# Side-chain replacements in an antibody against a gene transfer agent family protein

The surface this antibody covers is a patch of helices and loops on a gene transfer agent family protein from Paracoccaceae, where charged residues lie among hydrophobic ones. The structures and every verdict on binding here come from computation, not from experiment.

Target sequence: MVNAYRGEVAIDVNGETQVMRLTLGALASLEARLESGSLVALVSRFEEGSFRAADLAVLISAGLGMEEDEVLRAEFGGGPMAAARAAAQLLKVTFALPEAEESQ

Starting antibody Fv: VH: QVQLVQSGAEVKKPGSSVKVSCKASGYTFTDHAMHWVRQAPGQGLEWIGWIQPEFGYTEYNEKFKGKATITADESTNTAYMELSSLRSEDTAVYYCARLLYYTQEDYWGQGTLVTVSS VL: DIQMTQSPSTLSASVGDRVTITCRSSQSLKVGFLPARLEWYQQKPGKAPKLLIYKVSNLASGVPARFSGSGSGTEFTLTISSLQPDDFATYYCFQGRFIPRTFGQGTKVEVK

The two are predicted to dock like this:
Amino acid sequence: MVNAYRGEVAIDVNGETQVMRLTLGALASLEARLESGSLVALVSRFEEGSFRAADLAVLISAGLGMEEDEVLRAEFGGGPMAAARAAAQLLKVTFALPEAEESQ
Amino acid sequence: QVQLVQSGAEVKKPGSSVKVSCKASGYTFTDHAMHWVRQAPGQGLEWIGWIQPEFGYTEYNEKFKGKATITADESTNTAYMELSSLRSEDTAVYYCARLLYYTQEDYWGQGTLVTVSS
Amino acid sequence: DIQMTQSPSTLSASVGDRVTITCRSSQSLKVGFLPARLEWYQQKPGKAPKLLIYKVSNLASGVPARFSGSGSGTEFTLTISSLQPDDFATYYCFQGRFIPRTFGQGTKVEVK
Repeated sequence: MVNAYRGEVAIDVNGETQVMRLTLGALASLEARLESGSLVALVSRFEEGSFRAADLAVLISAGLGMEEDEVLRAEFGGGPMAAARAAAQLLKVTFALPEAEESQ
Repeated sequence: QVQLVQSGAEVKKPGSSVKVSCKASGYTFTDHAMHWVRQAPGQGLEWIGWIQPEFGYTEYNEKFKGKATITADESTNTAYMELSSLRSEDTAVYYCARLLYYTQEDYWGQGTLVTVSS
Repeated sequence: DIQMTQSPSTLSASVGDRVTITCRSSQSLKVGFLPARLEWYQQKPGKAPKLLIYKVSNLASGVPARFSGSGSGTEFTLTISSLQPDDFATYYCFQGRFIPRTFGQGTKVEVK
């Protein structure tokens, strides 16, 4: 169901599997939310492991079209680690970033 | 002042395991990934993986998947790397490091020599 | 995996020499709008590595101005404009764009 070629990433939110995607409109909103030049910094924080809960909330909000407050209150299947992994994957597929070799 | 202090040298037999610790101070432990890098005697540097401590999120070099397990304890500001099923080729100095792409600085532990011999 | 190949592997030089070390990546380190994530480290025997250059050409804190980095895409260089006694060490390039992160094999700069 999820198609990485279309920039889609599955995430389990409040007991339901949902699909994240950074559409052009979501990217525009994300750029506006993050101030000029901040998207590179956000991606870099994920690549370095220096991202925080606020970064997850902003990214997942943009990916799902949910409000940030709603994201902060949501229960994620697999907990915060799974949410972080899904958010990192969303950046990877959206920007065609290289991926680690997949473990079976 | 950022400091990373690692546990002492270990001498181990083949087939056993070892857990190396890295205690961090001088910064908010959960804000940054902790990397692990090894250097076999007379050899170059090899990246093992990293952990983001707040979320327990890890990335591994596939070469070390199944060999290394990276964990963190937020209550003690300590990262750990456990090496299993030790073989002689696992003999190396193991470093923890806070490596950042957009900063002017890096911080490394002093290194932990793990020697695997029968 | 991205291979990082340094040349030369060993370099003999005298104080005052201009030293150039090259690093070649097996793929471009510039991906989309993201800049190359290329760093240089210095390591002395028995010591941990120390960052010299980040983002291809930026000096890390406290690094003397005689060090410089350049390059793009797949080709990168570290230059020491006038070698000092403190500069005899092993130098590694490092890429942080791809998983796994990879180091070059190292270049040992020795006294002639």

HC and LC mark the antibody's heavy and light chains, and residues without either mark belong to the target. Numbering is sequential along each chain. At the start, the HC loops cover the stretch from E48 to R52 and reach toward P80 and R85, while the LC loops meet V40, E47, F95 and P98. Each variant is made from the best design so far and compared with it.

1. What follows from H to Y at HC position 35 and F to E at LC position 98? The variant comes out far behind in the prediction. HC H35, in CDR-H1, grazes E48, and LC F98, in CDR-L3, rests against P98. The variant cannot be placed reliably on the target. Tyrosine may crowd its site, or glutamate may be unwelcome near an acidic surface.

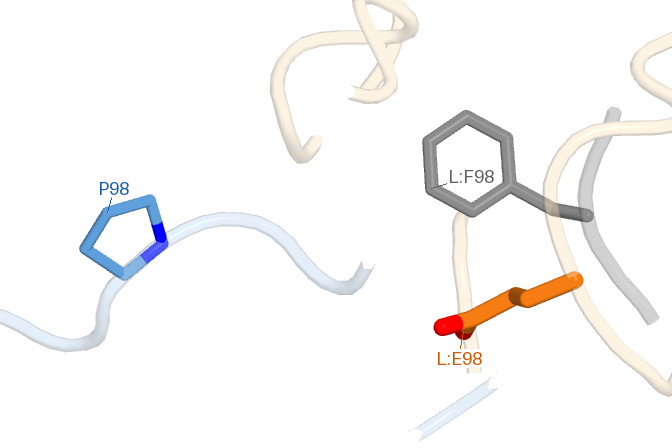
F to E at LC position 98 beside target P98, with the old side chain gray, the new one orange and target residues blue. The close-ups each come from a single predicted structure, whose polar contacts are dashed; the text counts only contacts that most of the models share.

2. How does F to L at HC position 55, in CDR-H2, fare? It is predicted to destabilize the complex. The phenylalanine nestles among F51, R52, L56, P80 and A84, whereas the leucine variant has no dependable docked structure. Since this replacement comes alone, it suggests that hydrophobicity is not enough and that the pocket needs the broad, flat ring.

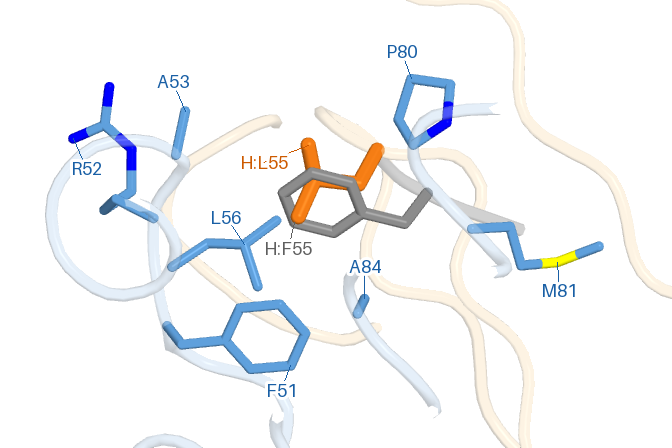
F to L at HC position 55, with target F51, R52, L56, P80 and A84.

3. What about F to Y at HC position 55 with R to T at LC position 97? The prediction puts this pair far behind, and its placement is uncertain. Tyrosine keeps the ring but brings a hydroxyl into a largely nonpolar pocket. Threonine cannot make the salt bridge that LC R97 sends from CDR-L3 to E47. Either could be costly.

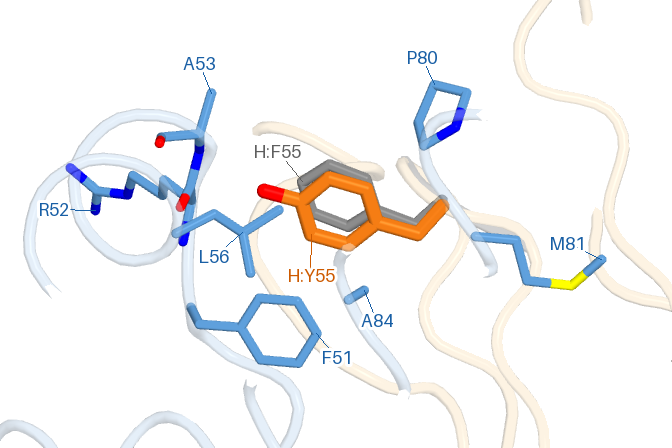
F to Y at HC position 55, laid onto the earlier design's pose, with target F51, L56, P80 and A84.

4. Where do L to I at HC position 99 and F to I at LC position 33 leave the design? It comes out about level in the prediction. In CDR-H3, HC L99 has no consistent contact, and isoleucine just brushes E48. In CDR-L1, LC F33 lies against L39, V40 and F95, while isoleucine only skims the last two. This patch seems to tolerate looser coverage. The starting design stays.

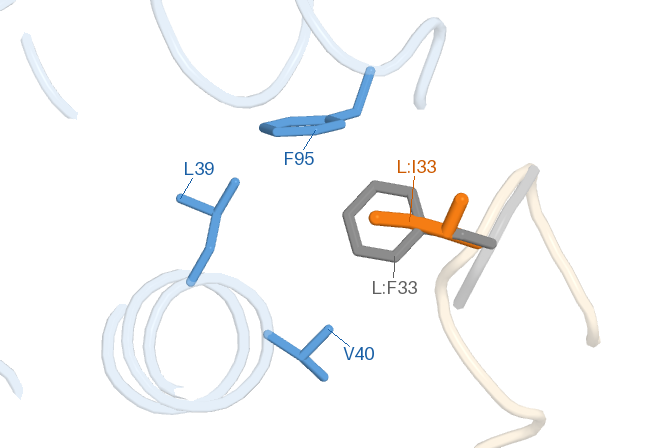
F to I at LC position 33, with target L39, V40 and F95.

5. What is the effect of A to D at HC position 33 and E to L at HC position 59? They are predicted to destabilize the complex severely, leaving no trustworthy binding arrangement. HC A33, in CDR-H1, sits against G49 and shares a backbone hydrogen bond with it, so aspartate probably meets a tight space near the acidic E48. Leucine also removes the salt bridge from CDR-H2 to K92, though its share of the loss is unknown.

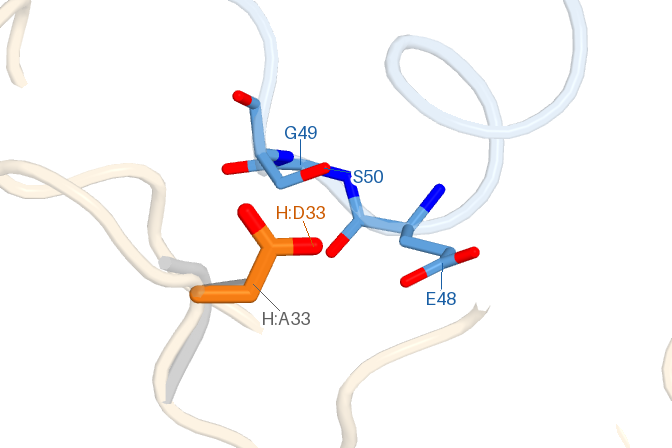
A to D at HC position 33, laid onto the earlier design's pose, with target E48, G49 and S50.

6. How do Y to E at HC position 57 and R to Y at LC position 37 compare? The variant falls behind in the prediction. HC Y57, in CDR-H2, leans on R85, and LC R37, in CDR-L1, pairs with E47. Glutamate could in principle pair with R85, but the variant's geometry is too uncertain to tell. Lost nonpolar surface or lost positive charge may be responsible.

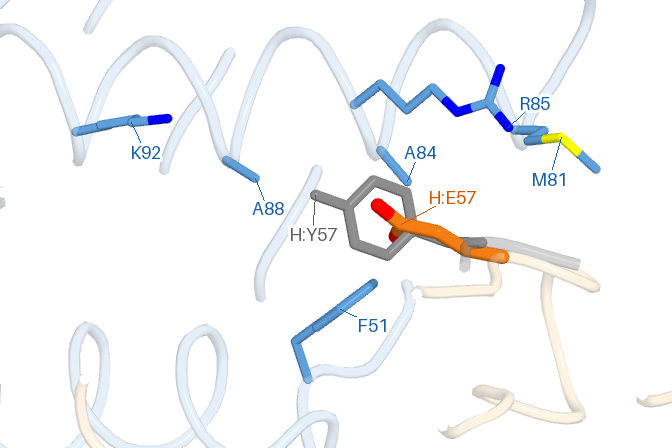
Y to E at HC position 57, with target F51, A84, R85 and K92.

7. What comes of P to L at LC position 35 and R to L at LC position 101? A large destabilization is predicted, with no clear placement on the target. LC P35 lightly touches V40, and LC R101, in CDR-L3, hydrogen-bonds to the E47 backbone. Proline may hold CDR-L1 in shape, or leucine may fit poorly at LC position 101; this pair cannot separate the two.

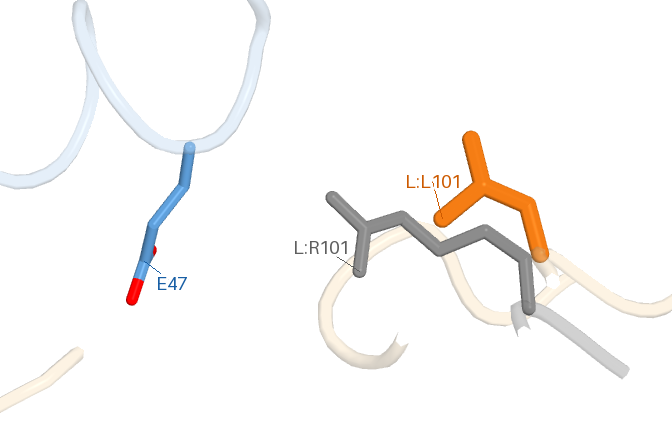
R to L at LC position 101, with target E47.

8. What happens with Q to N at HC position 52 and Y to M at HC position 57? The variant comes out ahead in the prediction, and both CDR-H2 replacements carry forward. The shorter asparagine keeps glutamine's hydrogen bonds to the G49 and F51 backbone. Flexible methionine reaches F51 and A84 as well as tyrosine's partner, R85. HC A33 shifts its backbone hydrogen bond from G49 to S50, HC H35 and HC W50 gain bonds to the E48 and E47 backbone respectively, and HC E59 loses its bridge to K92. Together these suggest a closer fit, which cannot be credited to either replacement alone.

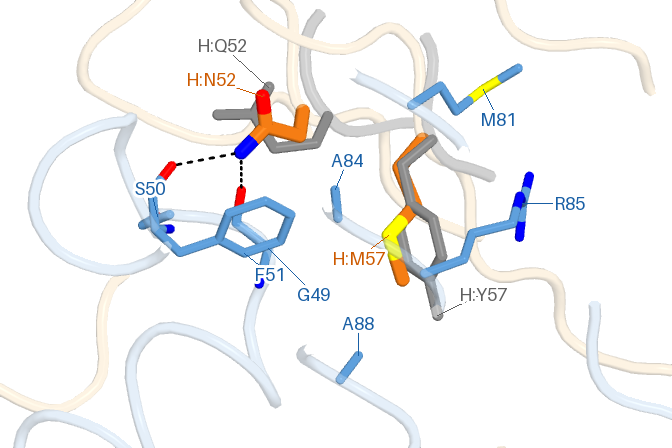
Y to M at HC position 57 and Q to N at HC position 52, with target G49, F51, A84 and R85.

9. What does F to W at LC position 33 do? Predicted stability is essentially unchanged, so phenylalanine stays. Tryptophan covers the same L39, V40 and F95, and LC V31 gains contact with L97. Along with the isoleucine variant, this suggests a patch that accepts hydrophobic side chains of various sizes.

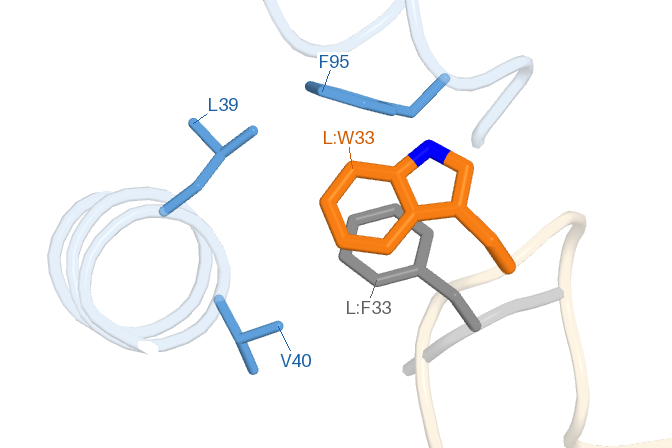
F to W at LC position 33, with target L39, V40 and F95.

10. How do A to D at HC position 33 and Y to V at HC position 101 fare? They land far behind in the prediction, without a credible docked structure. HC A33 fits against G49 and bonds to S50. HC Y101, in CDR-H3, lies on S44 and bonds to E48 through its backbone, which a branched valine might disturb. Aspartate at HC position 33 now features in two heavy losses, making it suspect, although it is never tested alone.

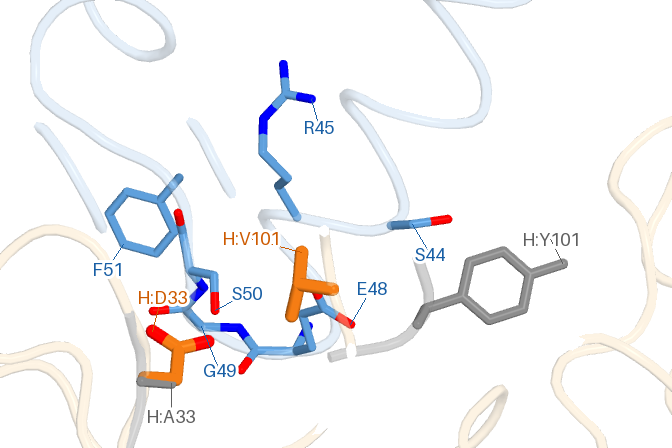
A to D at HC position 33 and Y to V at HC position 101, laid onto the earlier design's pose, with target S44, E48, G49 and S50.

11. What results from R to K at LC position 37 and F to G at LC position 98? The pair is predicted to stabilize the complex and joins the best design so far. Lysine keeps the salt bridges that arginine by now makes with E47 and E48, and adds a hydrogen bond to S44. Glycine all but gives up phenylalanine's contact with P98, but LC R97 now rests there. The ring therefore seems dispensable, though either replacement could supply the gain.

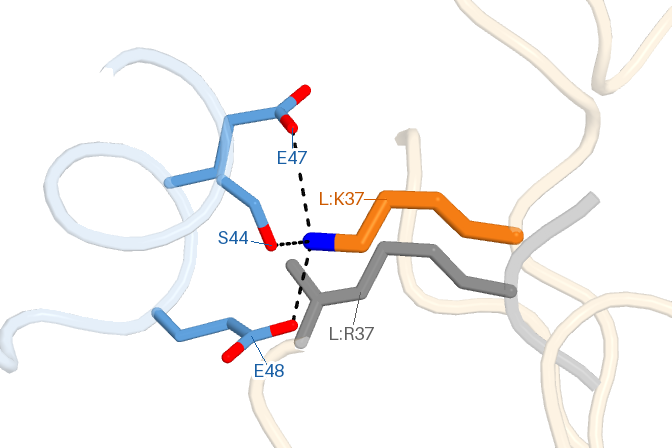
R to K at LC position 37, with target S44, E47 and E48.

12. What about N to H at HC position 52 with G to Y at LC position 96? Predicted stability drops sharply, and the variant has no reliable placement. Histidine replaces an amide bonded to the G49 and F51 backbone, and its ring may not reproduce that geometry. Tyrosine adds considerable bulk in CDR-L3, where glycine only grazes E47. Either might disrupt the fit.

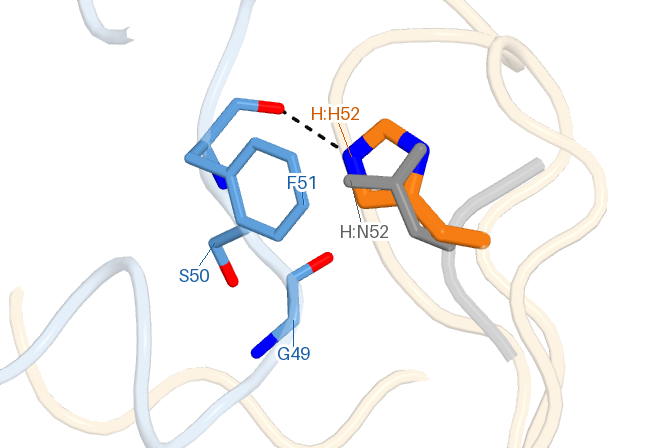
N to H at HC position 52, with target G49, S50 and F51.

13. How do R to K at LC position 97 and I to L at LC position 99 perform? This CDR-L3 pair comes out far behind in the prediction. Arginine bridges to E47 and lies against P98, whereas lysine pairs with E102 instead. Leucine loses isoleucine's contact with A100. HC Y102 gains a hydrogen bond to S44, but HC W50 loses its bond to E47, LC F33 leaves L39, and LC L34 leaves F95. Keeping the charge apparently does not guarantee keeping the partner.

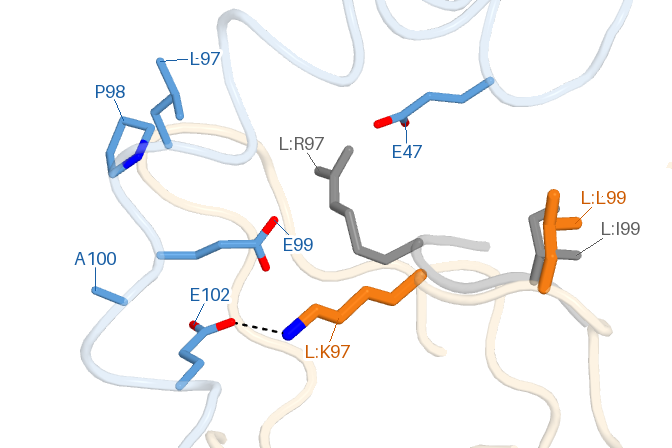
R to K at LC position 97 and I to L at LC position 99, with target E47, P98, A100 and E102.

14. What is the effect of R to F at LC position 101? It is predicted to stabilize the complex and is carried forward. Arginine's hydrogen bond to the E47 backbone gives way to a ring resting against E48, while LC I99 loses contact with A100. The ring may cover the nonpolar stem of the glutamate. Losing that hydrogen bond is thus unlikely, by itself, to explain variant 7.

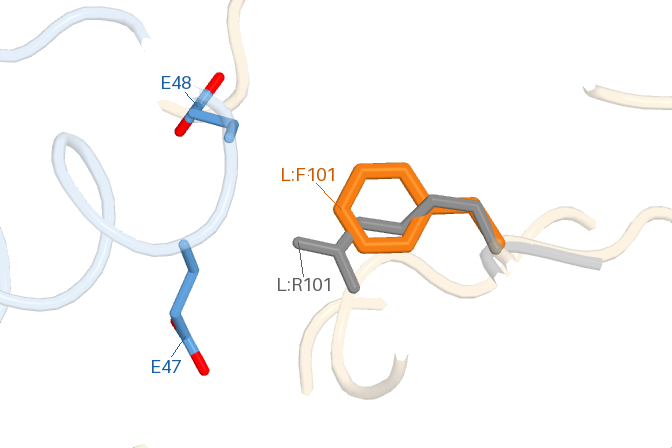
R to F at LC position 101, with target E47 and E48.

15. What follows from M to I at HC position 34 and G to L at LC position 96? The prediction is a near tie, and neither is kept. HC position 34, in CDR-H1, has no lasting target contact with either residue. Leucine meets E48 where glycine now has no steady partner, and HC H35 also settles against E48. The contacts do not explain why this extra coverage brings no gain.

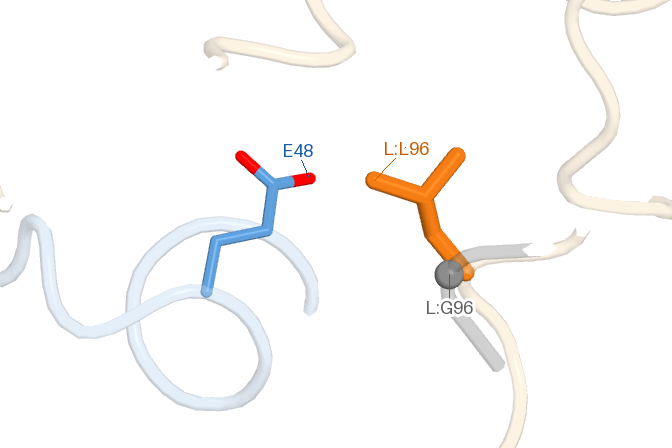
G to L at LC position 96, with target E48.

16. And M to I at HC position 34 alone? It too comes out level in the prediction, so methionine remains. Neither side chain engages the target, and both probably serve the antibody's core. This implies that the leucine in variant 15 is roughly neutral as well.

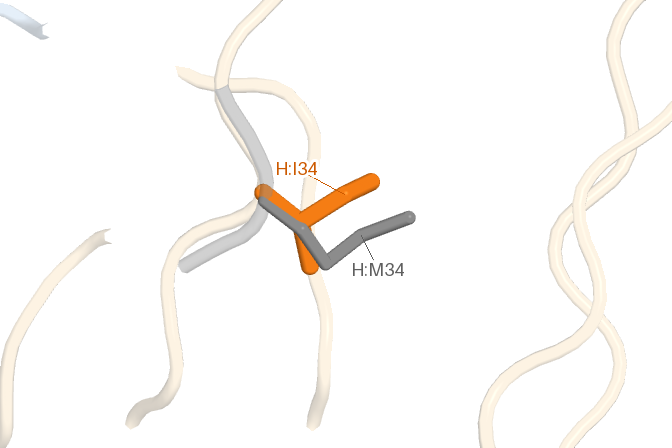
M to I at HC position 34, with no target residue close enough to draw.

17. What do H to F at HC position 32 and M to I at HC position 34 do together? Predicted stability hardly moves, and neither CDR-H1 replacement is adopted. Both rings at HC position 32 merely brush S50, and HC position 34 stays clear of the target. HC D31 gains contact with R52, and HC H35 with E48, to no evident benefit.

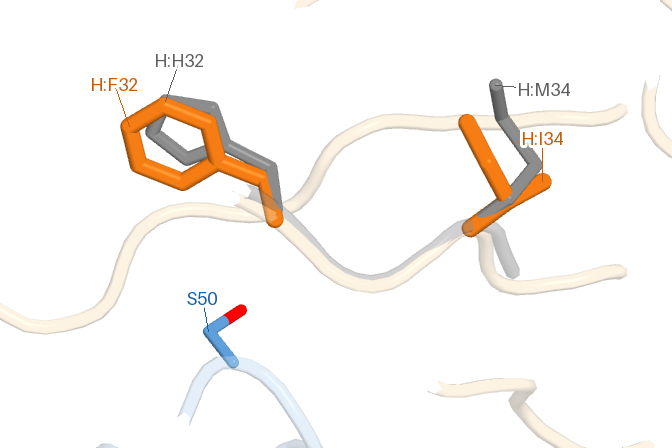
H to F at HC position 32 and M to I at HC position 34, with target S50.

The best design overall is variant 14, which comes out far ahead of the start in the prediction and has a confidently modelled interface. It carries HC N52 and M57, and LC K37, G98 and F101.

Final antibody Fv: VH: QVQLVQSGAEVKKPGSSVKVSCKASGYTFTDHAMHWVRQAPGQGLEWIGWINPEFGMTEYNEKFKGKATITADESTNTAYMELSSLRSEDTAVYYCARLLYYTQEDYWGQGTLVTVSS VL: DIQMTQSPSTLSASVGDRVTITCRSSQSLKVGFLPAKLEWYQQKPGKAPKLLIYKVSNLASGVPARFSGSGSGTEFTLTISSLQPDDFATYYCFQGRGIPFTFGQGTKVEVK

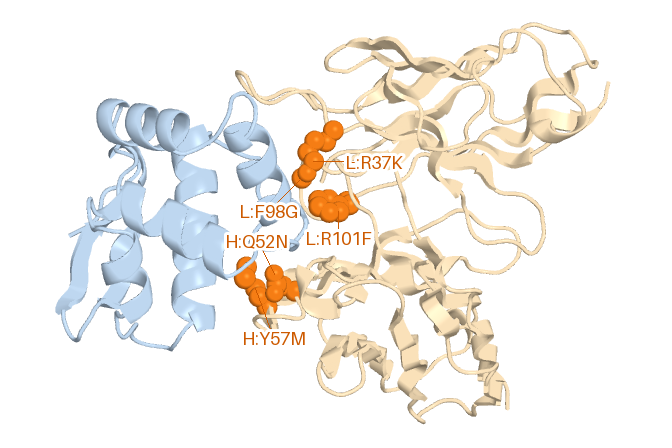
The whole final complex, with the target pale blue, the binder pale orange and side chains that differ from the start as orange spheres.

For this target, the predictions favor a binder that grips the stretch from E47 to F51 and covers the hydrophobic patches on either side. The exposed backbone suits a small HC A33, a short amide at HC position 52 and a hydrogen bond from HC W50. The F51, L56 and P80 pocket favors phenylalanine at HC position 55, with methionine alongside at HC position 57. The acidic E47 and E48 suit LC K37 and LC R97, with the ring of LC F101 against E48 and the backbone of HC Y101 bonded to it. The L39, V40 and F95 patch accepts several hydrophobic residues at LC position 33.

The clearest thing to avoid is leucine at HC position 55. On the weaker evidence of paired replacements, the predictions also disfavor acidic residues at HC positions 33 and 57 or LC position 98, histidine at HC position 52, tyrosine at LC position 96, and giving up the salt bridges to E47.